Biochemist: How does the starting nanobody sit on its target, the mRNA-degrading endonuclease toxin of a MazEF toxin-antitoxin module from Streptomycetaceae?

Target: MTEIQRGSVWRVPTVGRDRTVLVVQHNAVIKHHPGGVACLIIQEVEDARDTLLTVVIEEPVRGAVMASDGHQFRPLRFEQGKCLGYLSAEDMERVNTALRAALDL

Starting design: QVQLQESGGGLVQAGGSLRLSCKASGITVSEYVMTWYRQAPGKERELVALIFPWGFIETVDSVKGRFTISRDNVQNTVYLEMNNLKPEDTAVYYCNALDLSTGVRYWGQGTQVTVSS

Folding the sequences together gives this model.
Amino acid sequence: MTEIQRGSVWRVPTVGRDRTVLVVQHNAVIKHHPGGVACLIIQEVEDARDTLLTVVIEEPVRGAVMASDGHQFRPLRFEQGKCLGYLSAEDMERVNTALRAALDL
Amino acid sequence: QVQLQESGGGLVQAGGSLRLSCKASGITVSEYVMTWYRQAPGKERELVALIFPWGFIETVDSVKGRFTISRDNVQNTVYLEMNNLKPEDTAVYYCNALDLSTGVRYWGQGTQVTVSS
């Protein structure tokens, strides 16, 4: 199985439907705290609100993430899922900026 | 009547370890962004580490690898485990809770950490 790493994008099975998610947790935390892996849900761009906390990405999939809309997934979900690729360093920095901006609300 | 009560501070020699606790009442820690801040004499308050309701953890570079934030939802408590302490870590450490939906913040009274050389 592909290693679960920050910046990776996965399709994971959940109750009712599959979700596309971005791993945002730092790798050291994932390695040492194997409970839930902190992710942002990647939504359809058409469904996402246009806010300061929203980041639209084009690769590895087209979608929108909202820094306030996170979720934890157990590693088993990733074993049953598929890695679709990684965000670029530039897009990941936009996500980092959005996460920091959430603290100023 | 939200209250955040920090404890676990004290005097420790450089290279030592402490674990700070922030016991919350009136809120549920897993529903808030829980943050540790610190303020040294004559300096501005600075962020140290945080944990989001959905589990995202961030730690500032100056303490990365040495400090670890965690929470215990059963005890409704947030911790800061501090290892390999240095004199520059000397400060009053504050617990903060932020409600992402309202922007409301709560602060604890702080606990003193003093690291001697």

Structural biologist: Mostly through CDR2. Numbering each chain sequentially, with no antibody scheme, binder W54 nestles among target V24, A38, L40, G70, H71 and L99. Binder F56 lies against target V24, Q25, H26 and L99, and binder E58 hydrogen-bonds to that histidine. Binder L50, F52, L98 and L100 cover the target helix at A102 and L103. All structures and binding effects here are predictions, so they may be mistaken.

Biochemist: What does F56E+E58M do to the nanobody?

Structural biologist: Predicted binding is far weaker. The mutant cannot be placed reliably on the target. It gives up both the ring against target V24 and L99 and the carboxylate bonded to H26, so either replacement could be responsible.

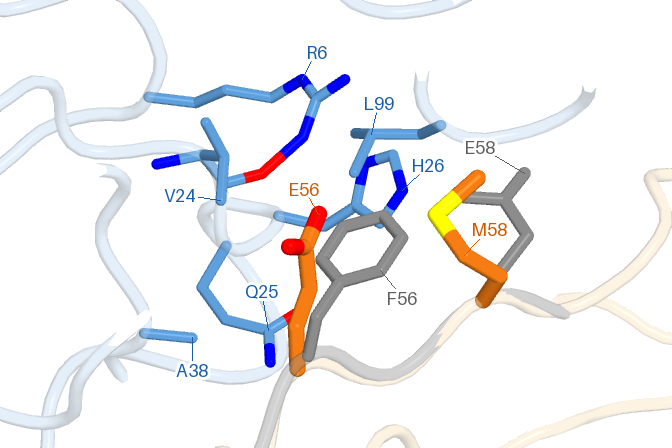
F56E+E58M is overlaid on the earlier pose, with old side chains gray, new ones orange and target residues, including V24, H26 and L99, blue. Dashes in these pictures mark polar contacts in a single prediction; some don't hold up in repeat predictions, and the text doesn't count them.

Biochemist: And F56P+I57L+L98M?

Structural biologist: This mutant is expected to be a much weaker binder, with no dependable pose. Proline removes the aromatic ring and may distort CDR2, though I cannot separate that from the other replacements.

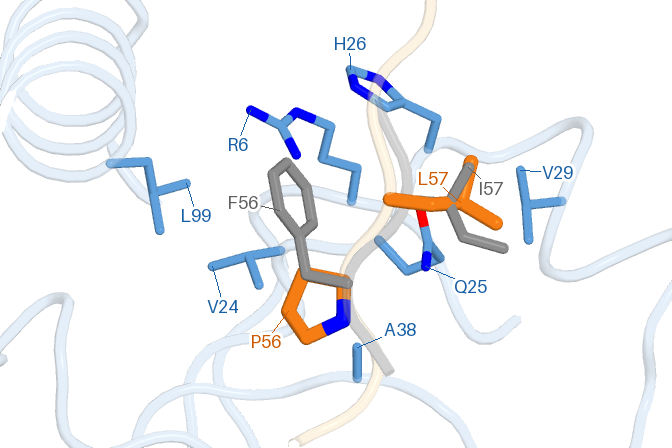
F56P+I57L is overlaid on the earlier pose near target V24, H26 and V29.

Biochemist: What about F56N alone?

Structural biologist: It is predicted to be strongly deleterious. No convincing binding mode remains, suggesting that a small polar amide cannot stand in for a ring over hydrophobic target V24 and L99.

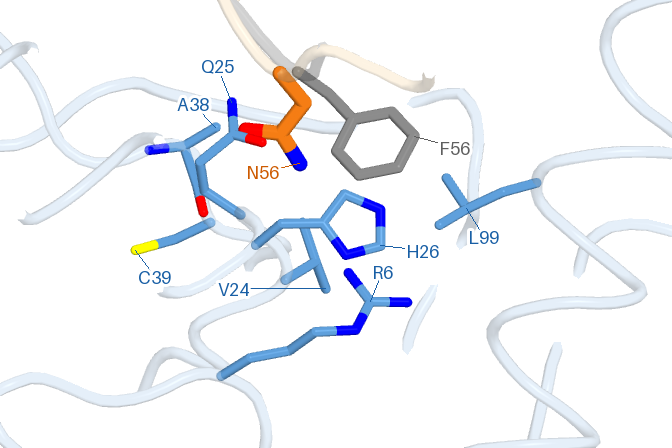
F56N is superimposed on the earlier pose beside target V24, Q25 and L99.

Biochemist: How does L100M+G103R, in CDR3, fare?

Structural biologist: The modelled interface improves, making this the running best. Binder G103 only grazed target L105, whereas arginine is long enough to rest against it. Binder V33 also gains contact with target L103, while binder M100 and F52 draw back from target A102. The arginine plausibly helps, but its effect is not isolated.

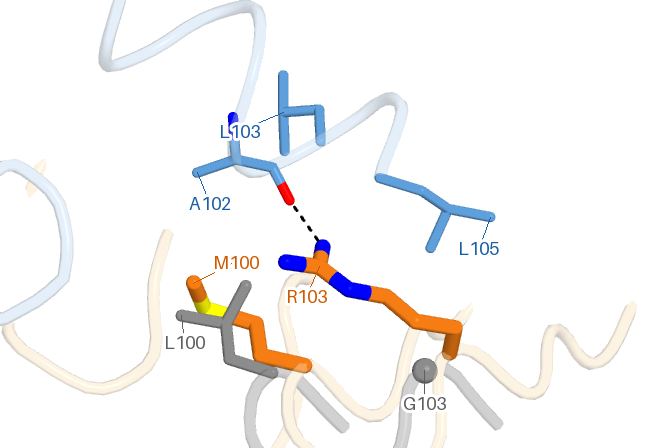
L100M+G103R is shown with target A102, L103 and L105.

Biochemist: Suppose we add I57L to that?

Structural biologist: Predicted binding is much stronger, and this becomes the running best. Both isomers touch target V29, so the differences lie elsewhere: binder L47 meets target R100, binder F56 regains target H26, and binder R103 hydrogen-bonds to the target L103 backbone. Leucine, unbranched at its beta carbon, may let the loop settle better.

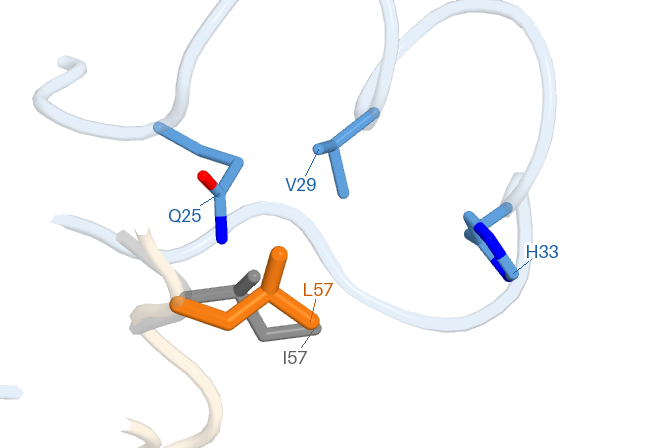
I57L is shown with target Q25, V29 and H33.

Biochemist: What happens with W54F+E58D+R103K?

Structural biologist: The modelled interface deteriorates. The smaller ring at binder 54 no longer reaches target L99. Lysine still touches target L105 but lacks arginine's hydrogen bonds to the A102 and L103 backbone. Aspartate preserves glutamate's bond to target H26 and salt bridge with R100, making the other two replacements likelier causes.

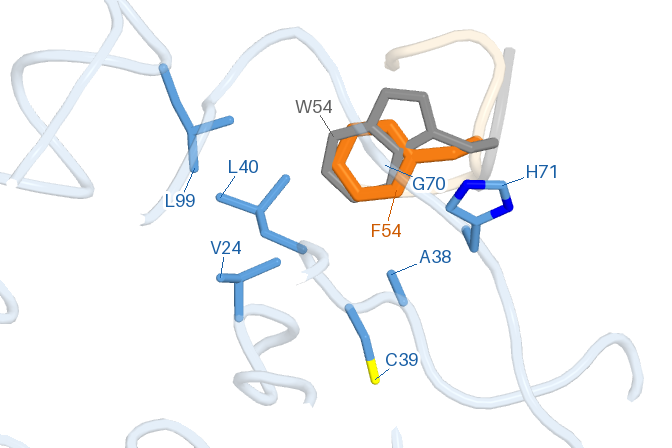
W54F appears among target V24, L40, H71 and L99.

Biochemist: And F52G+L57P+R103Y?

Structural biologist: Together they are predicted to be highly deleterious, leaving no trustworthy pose. Glycine removes the ring against target L103, proline replaces the leucine on target V29, and tyrosine replaces the backbone-binding arginine. Any of these could contribute.

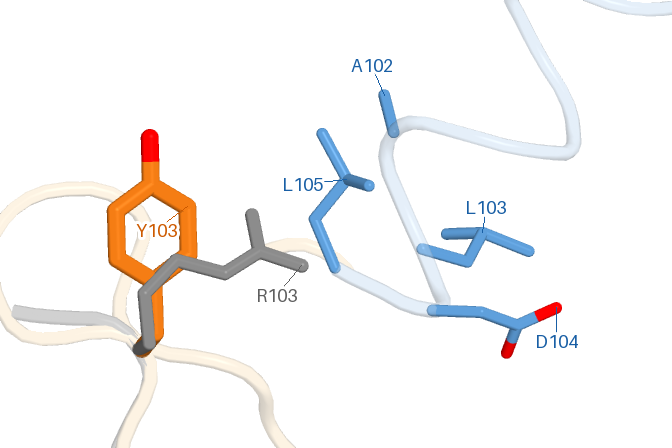
R103Y is overlaid on the earlier pose beside target A102 through L105.

Biochemist: What does M100A do?

Structural biologist: It gives far weaker predicted binding. Methionine only brushed target A102, alanine makes no lasting contact, and binder L47 loses target R100. Those modest changes do not explain so large an effect.

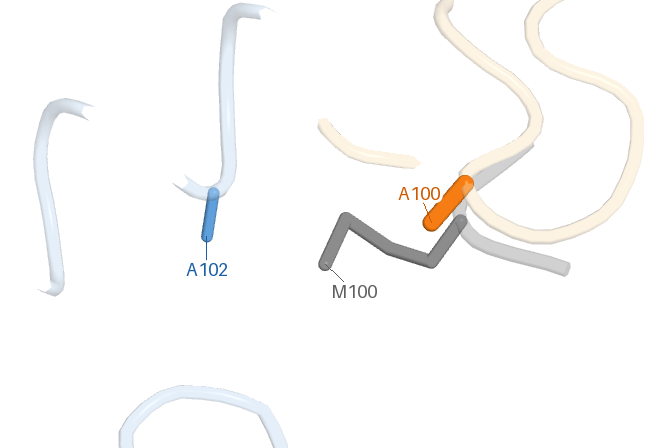
M100A is shown beside target A102.

Biochemist: How about F56Y+M100L?

Structural biologist: That mutant is expected to be a weaker binder. Leucine sits more firmly on target A102, and tyrosine adds a hydrogen bond to target H26, but binder E58 loses its own bond there. The two may compete for the histidine in this combination.

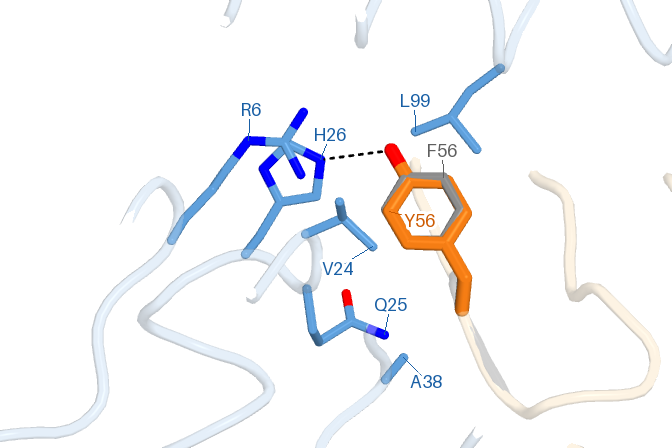
F56Y is shown with target V24, Q25, H26 and L99.

Biochemist: And L57S?

Structural biologist: Predicted binding is much weaker, and the pose becomes uncertain. Serine is probably too small and polar to cover V29 on the target helix as leucine does.

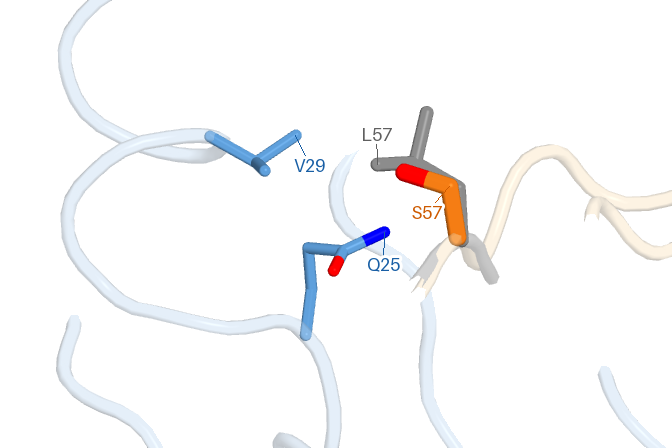
L57S is superimposed on the earlier pose near target Q25 and V29.

Biochemist: What comes of F56L?

Structural biologist: The modelled interface deteriorates sharply. Leucine keeps target V24, Q25 and L99 but loses H26, and binder W54 loses target V24 and L99. New backbone hydrogen bonds from binder L57 to target Q25 and H26 do not compensate. I infer that hydrophobicity is insufficient here, and that an aromatic ring helps seat the nearby tryptophan.

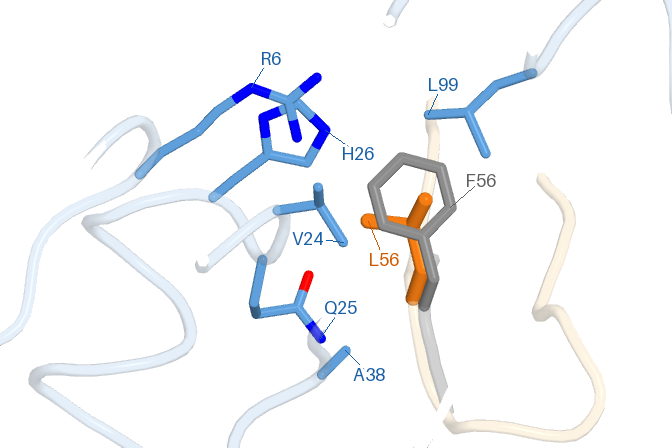
F56L appears beside target V24, Q25, H26 and L99.

Biochemist: What about F56Y+E58D?

Structural biologist: The pair is predicted to be neutral, so the running best stands. Tyrosine keeps the ring's contacts except target H26, while aspartate holds both target H26 and R100. Conserving an aromatic and an acid appears sufficient.

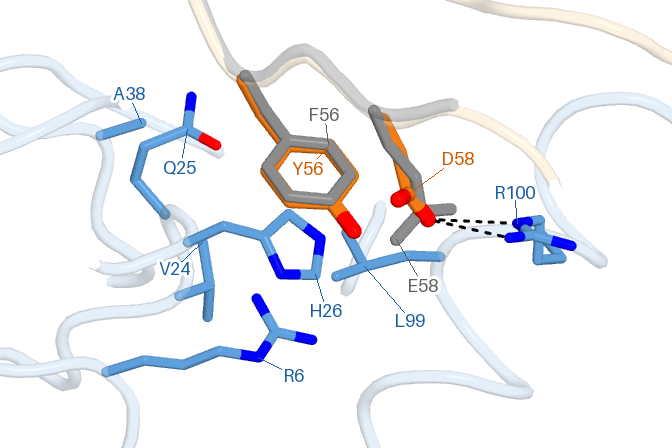
F56Y+E58D is shown with target V24, H26, L99 and R100.

Biochemist: And F52Y+F56Y+L98R?

Structural biologist: This is expected to be a far weaker binder. Binder 52 and 98 trade nonpolar contact with target L103 for hydrogen bonds to the target backbone. Binder Y56 bonds to target H26 while binder E58 lets go, and binder R103 loses its bonds to target A102 and L103. The new polar contacts seem to displace existing ones while uncovering a hydrophobic side chain.

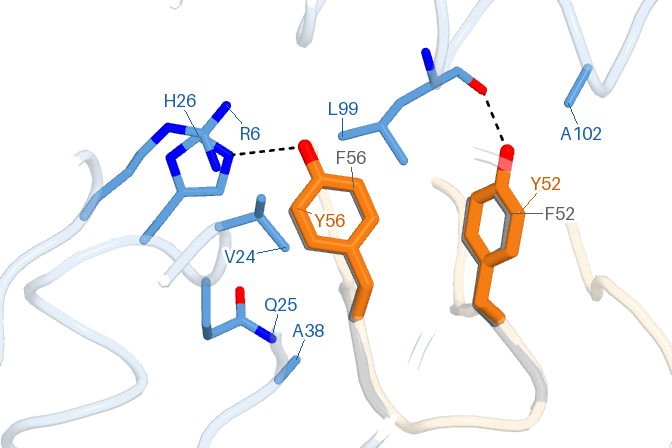
F52Y+F56Y is shown with target H26, L99 and A102.

Biochemist: How does E58D+D99H fare?

Structural biologist: Predicted binding is weaker. Here binder D58 keeps target H26 but lacks the R100 salt bridge, and binder F52 and F56 lose target L103 and H26, respectively. Neither residue at binder 99 touches the target consistently. Since aspartate at 58 is tolerated elsewhere, D99H may act indirectly, perhaps through CDR3's shape.

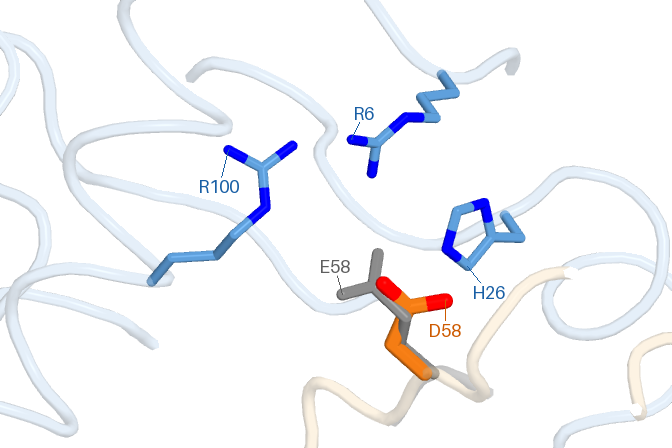
E58D appears with target R6, H26 and R100.

Biochemist: What does V33A+F56Y+E58D give?

Structural biologist: It is predicted to be beneficial and becomes the running best. Tyrosine and aspartate make the same contacts as in the neutral pair, which points to V33A in CDR1. Alanine hardly reaches target L103, which valine contacted, but binder T35 now meets it. Binder F52 gains target L99 and binder M100 settles on target A102, although binder L47 loses target R100. A smaller side chain may let its neighbours close around the helix.

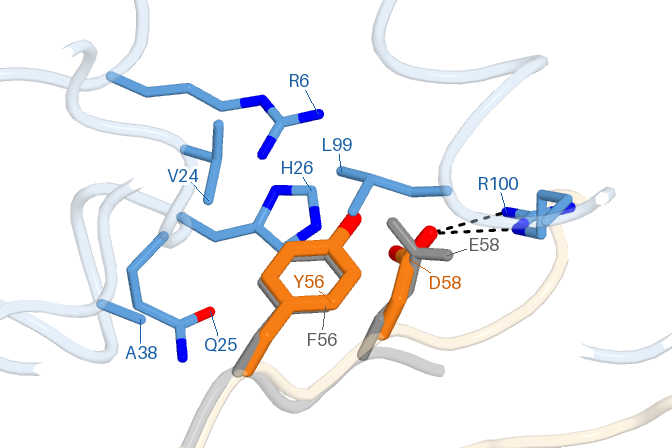
F56Y+E58D appears beside target V24, H26, L99 and R100.

Biochemist: From there, what about R103W?

Structural biologist: The modelled interface deteriorates. Tryptophan still lies against target L105, but arginine's hydrogen bonds to the A102, L103 and L105 backbone disappear. A guanidinium group can engage several backbone oxygens at a helix end, which probably explains its advantage.

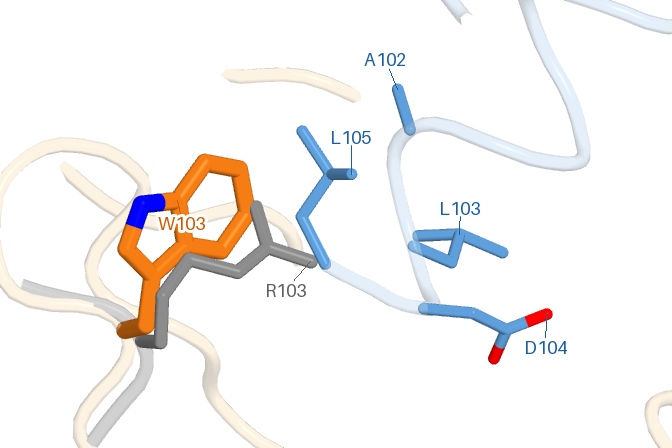
R103W is shown beside target A102 through L105.

Biochemist: And D58Y?

Structural biologist: Predicted binding is far weaker. Tyrosine finds no stable partner, forfeiting the hydrogen bond to target H26 and the salt bridge with R100. That basic patch apparently suits an acid better than a bulky, uncharged ring.

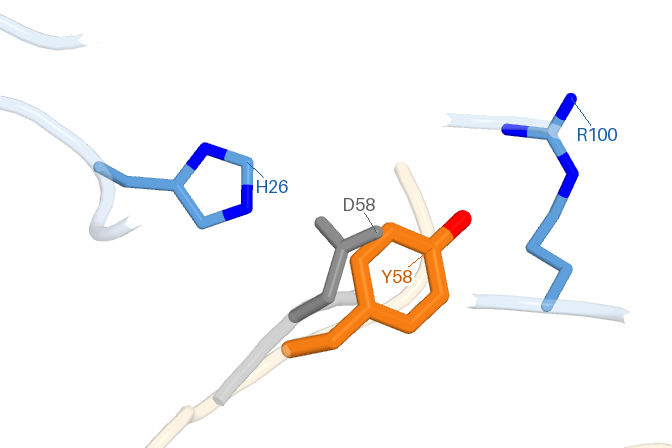
D58Y is shown with target H26 and R100.

Biochemist: What happens with W54Q?

Structural biologist: It is predicted to be severely deleterious, with no reliable placement. A flexible polar amide presumably cannot fill the space that the indole occupies among target V24, A38, L40 and L99.

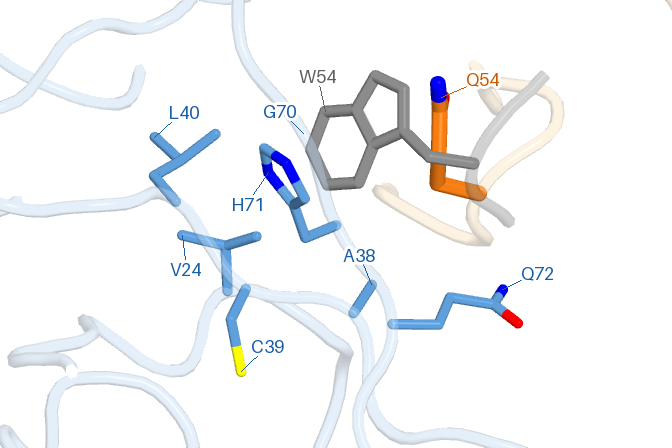
W54Q is overlaid on the earlier pose among target V24, A38, L40 and H71.

Biochemist: And Y56F+L57F+L98F?

Structural biologist: This mutant is expected to be a weaker binder. Binder 56 keeps its contacts, while the new rings at 57 and 98 add target Q25 and D104, respectively. Around target L103, binder A33 and M100 take over from T35 and L47, the latter moving to target L105. Binder D58 loses its salt bridge with target R100. The extra bulk may shift the fit, though no single replacement can be blamed.

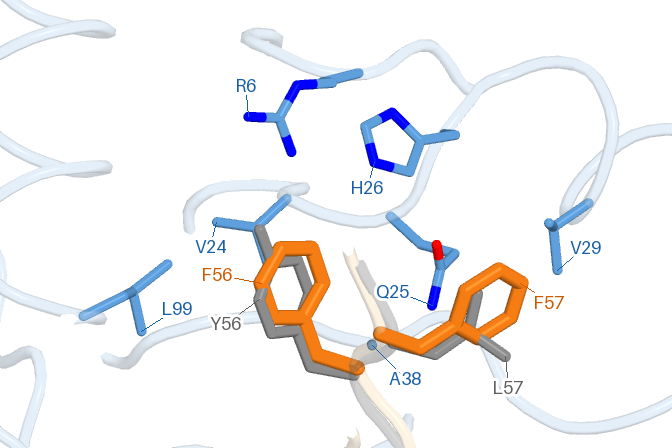
Y56F+L57F is shown with target V24, Q25, V29 and L99.

Biochemist: Which design comes out best overall?

Structural biologist: The one carrying V33A+F56Y+I57L+E58D+L100M+G103R. Its predicted binding is far stronger than the starting design's, and its interface is modelled with confidence.

Final design: QVQLQESGGGLVQAGGSLRLSCKASGITVSEYAMTWYRQAPGKERELVALIFPWGYLDTVDSVKGRFTISRDNVQNTVYLEMNNLKPEDTAVYYCNALDMSTRVRYWGQGTQVTVSS

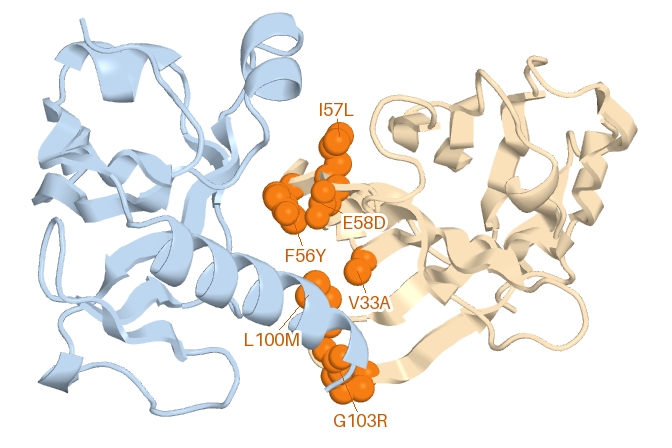
The final complex shows the target in pale blue and the binder in pale orange, with side chains that differ from the start as orange spheres.

Biochemist: So what does this target want from a binder?

Structural biologist: The predictions favor a CDR2 with tryptophan at 54, reaching from the target strands to L99, and phenylalanine or tyrosine at 56, over target V24 and Q25. They favor leucine at 57 against target V29, and an acid at 58 linking target H26 and R100.

Around the target's terminal helix, they favor nonpolar cover from binder F52 and L98, a small alanine at 33, methionine over alanine at 100, and arginine at 103 to hold the backbone. They argue against small polar residues at binder 54, 56 or 57, losing the ring at 56 or the acid at 58, and combinations that put proline in CDR2 or trade the packing around target L103 for polar contacts.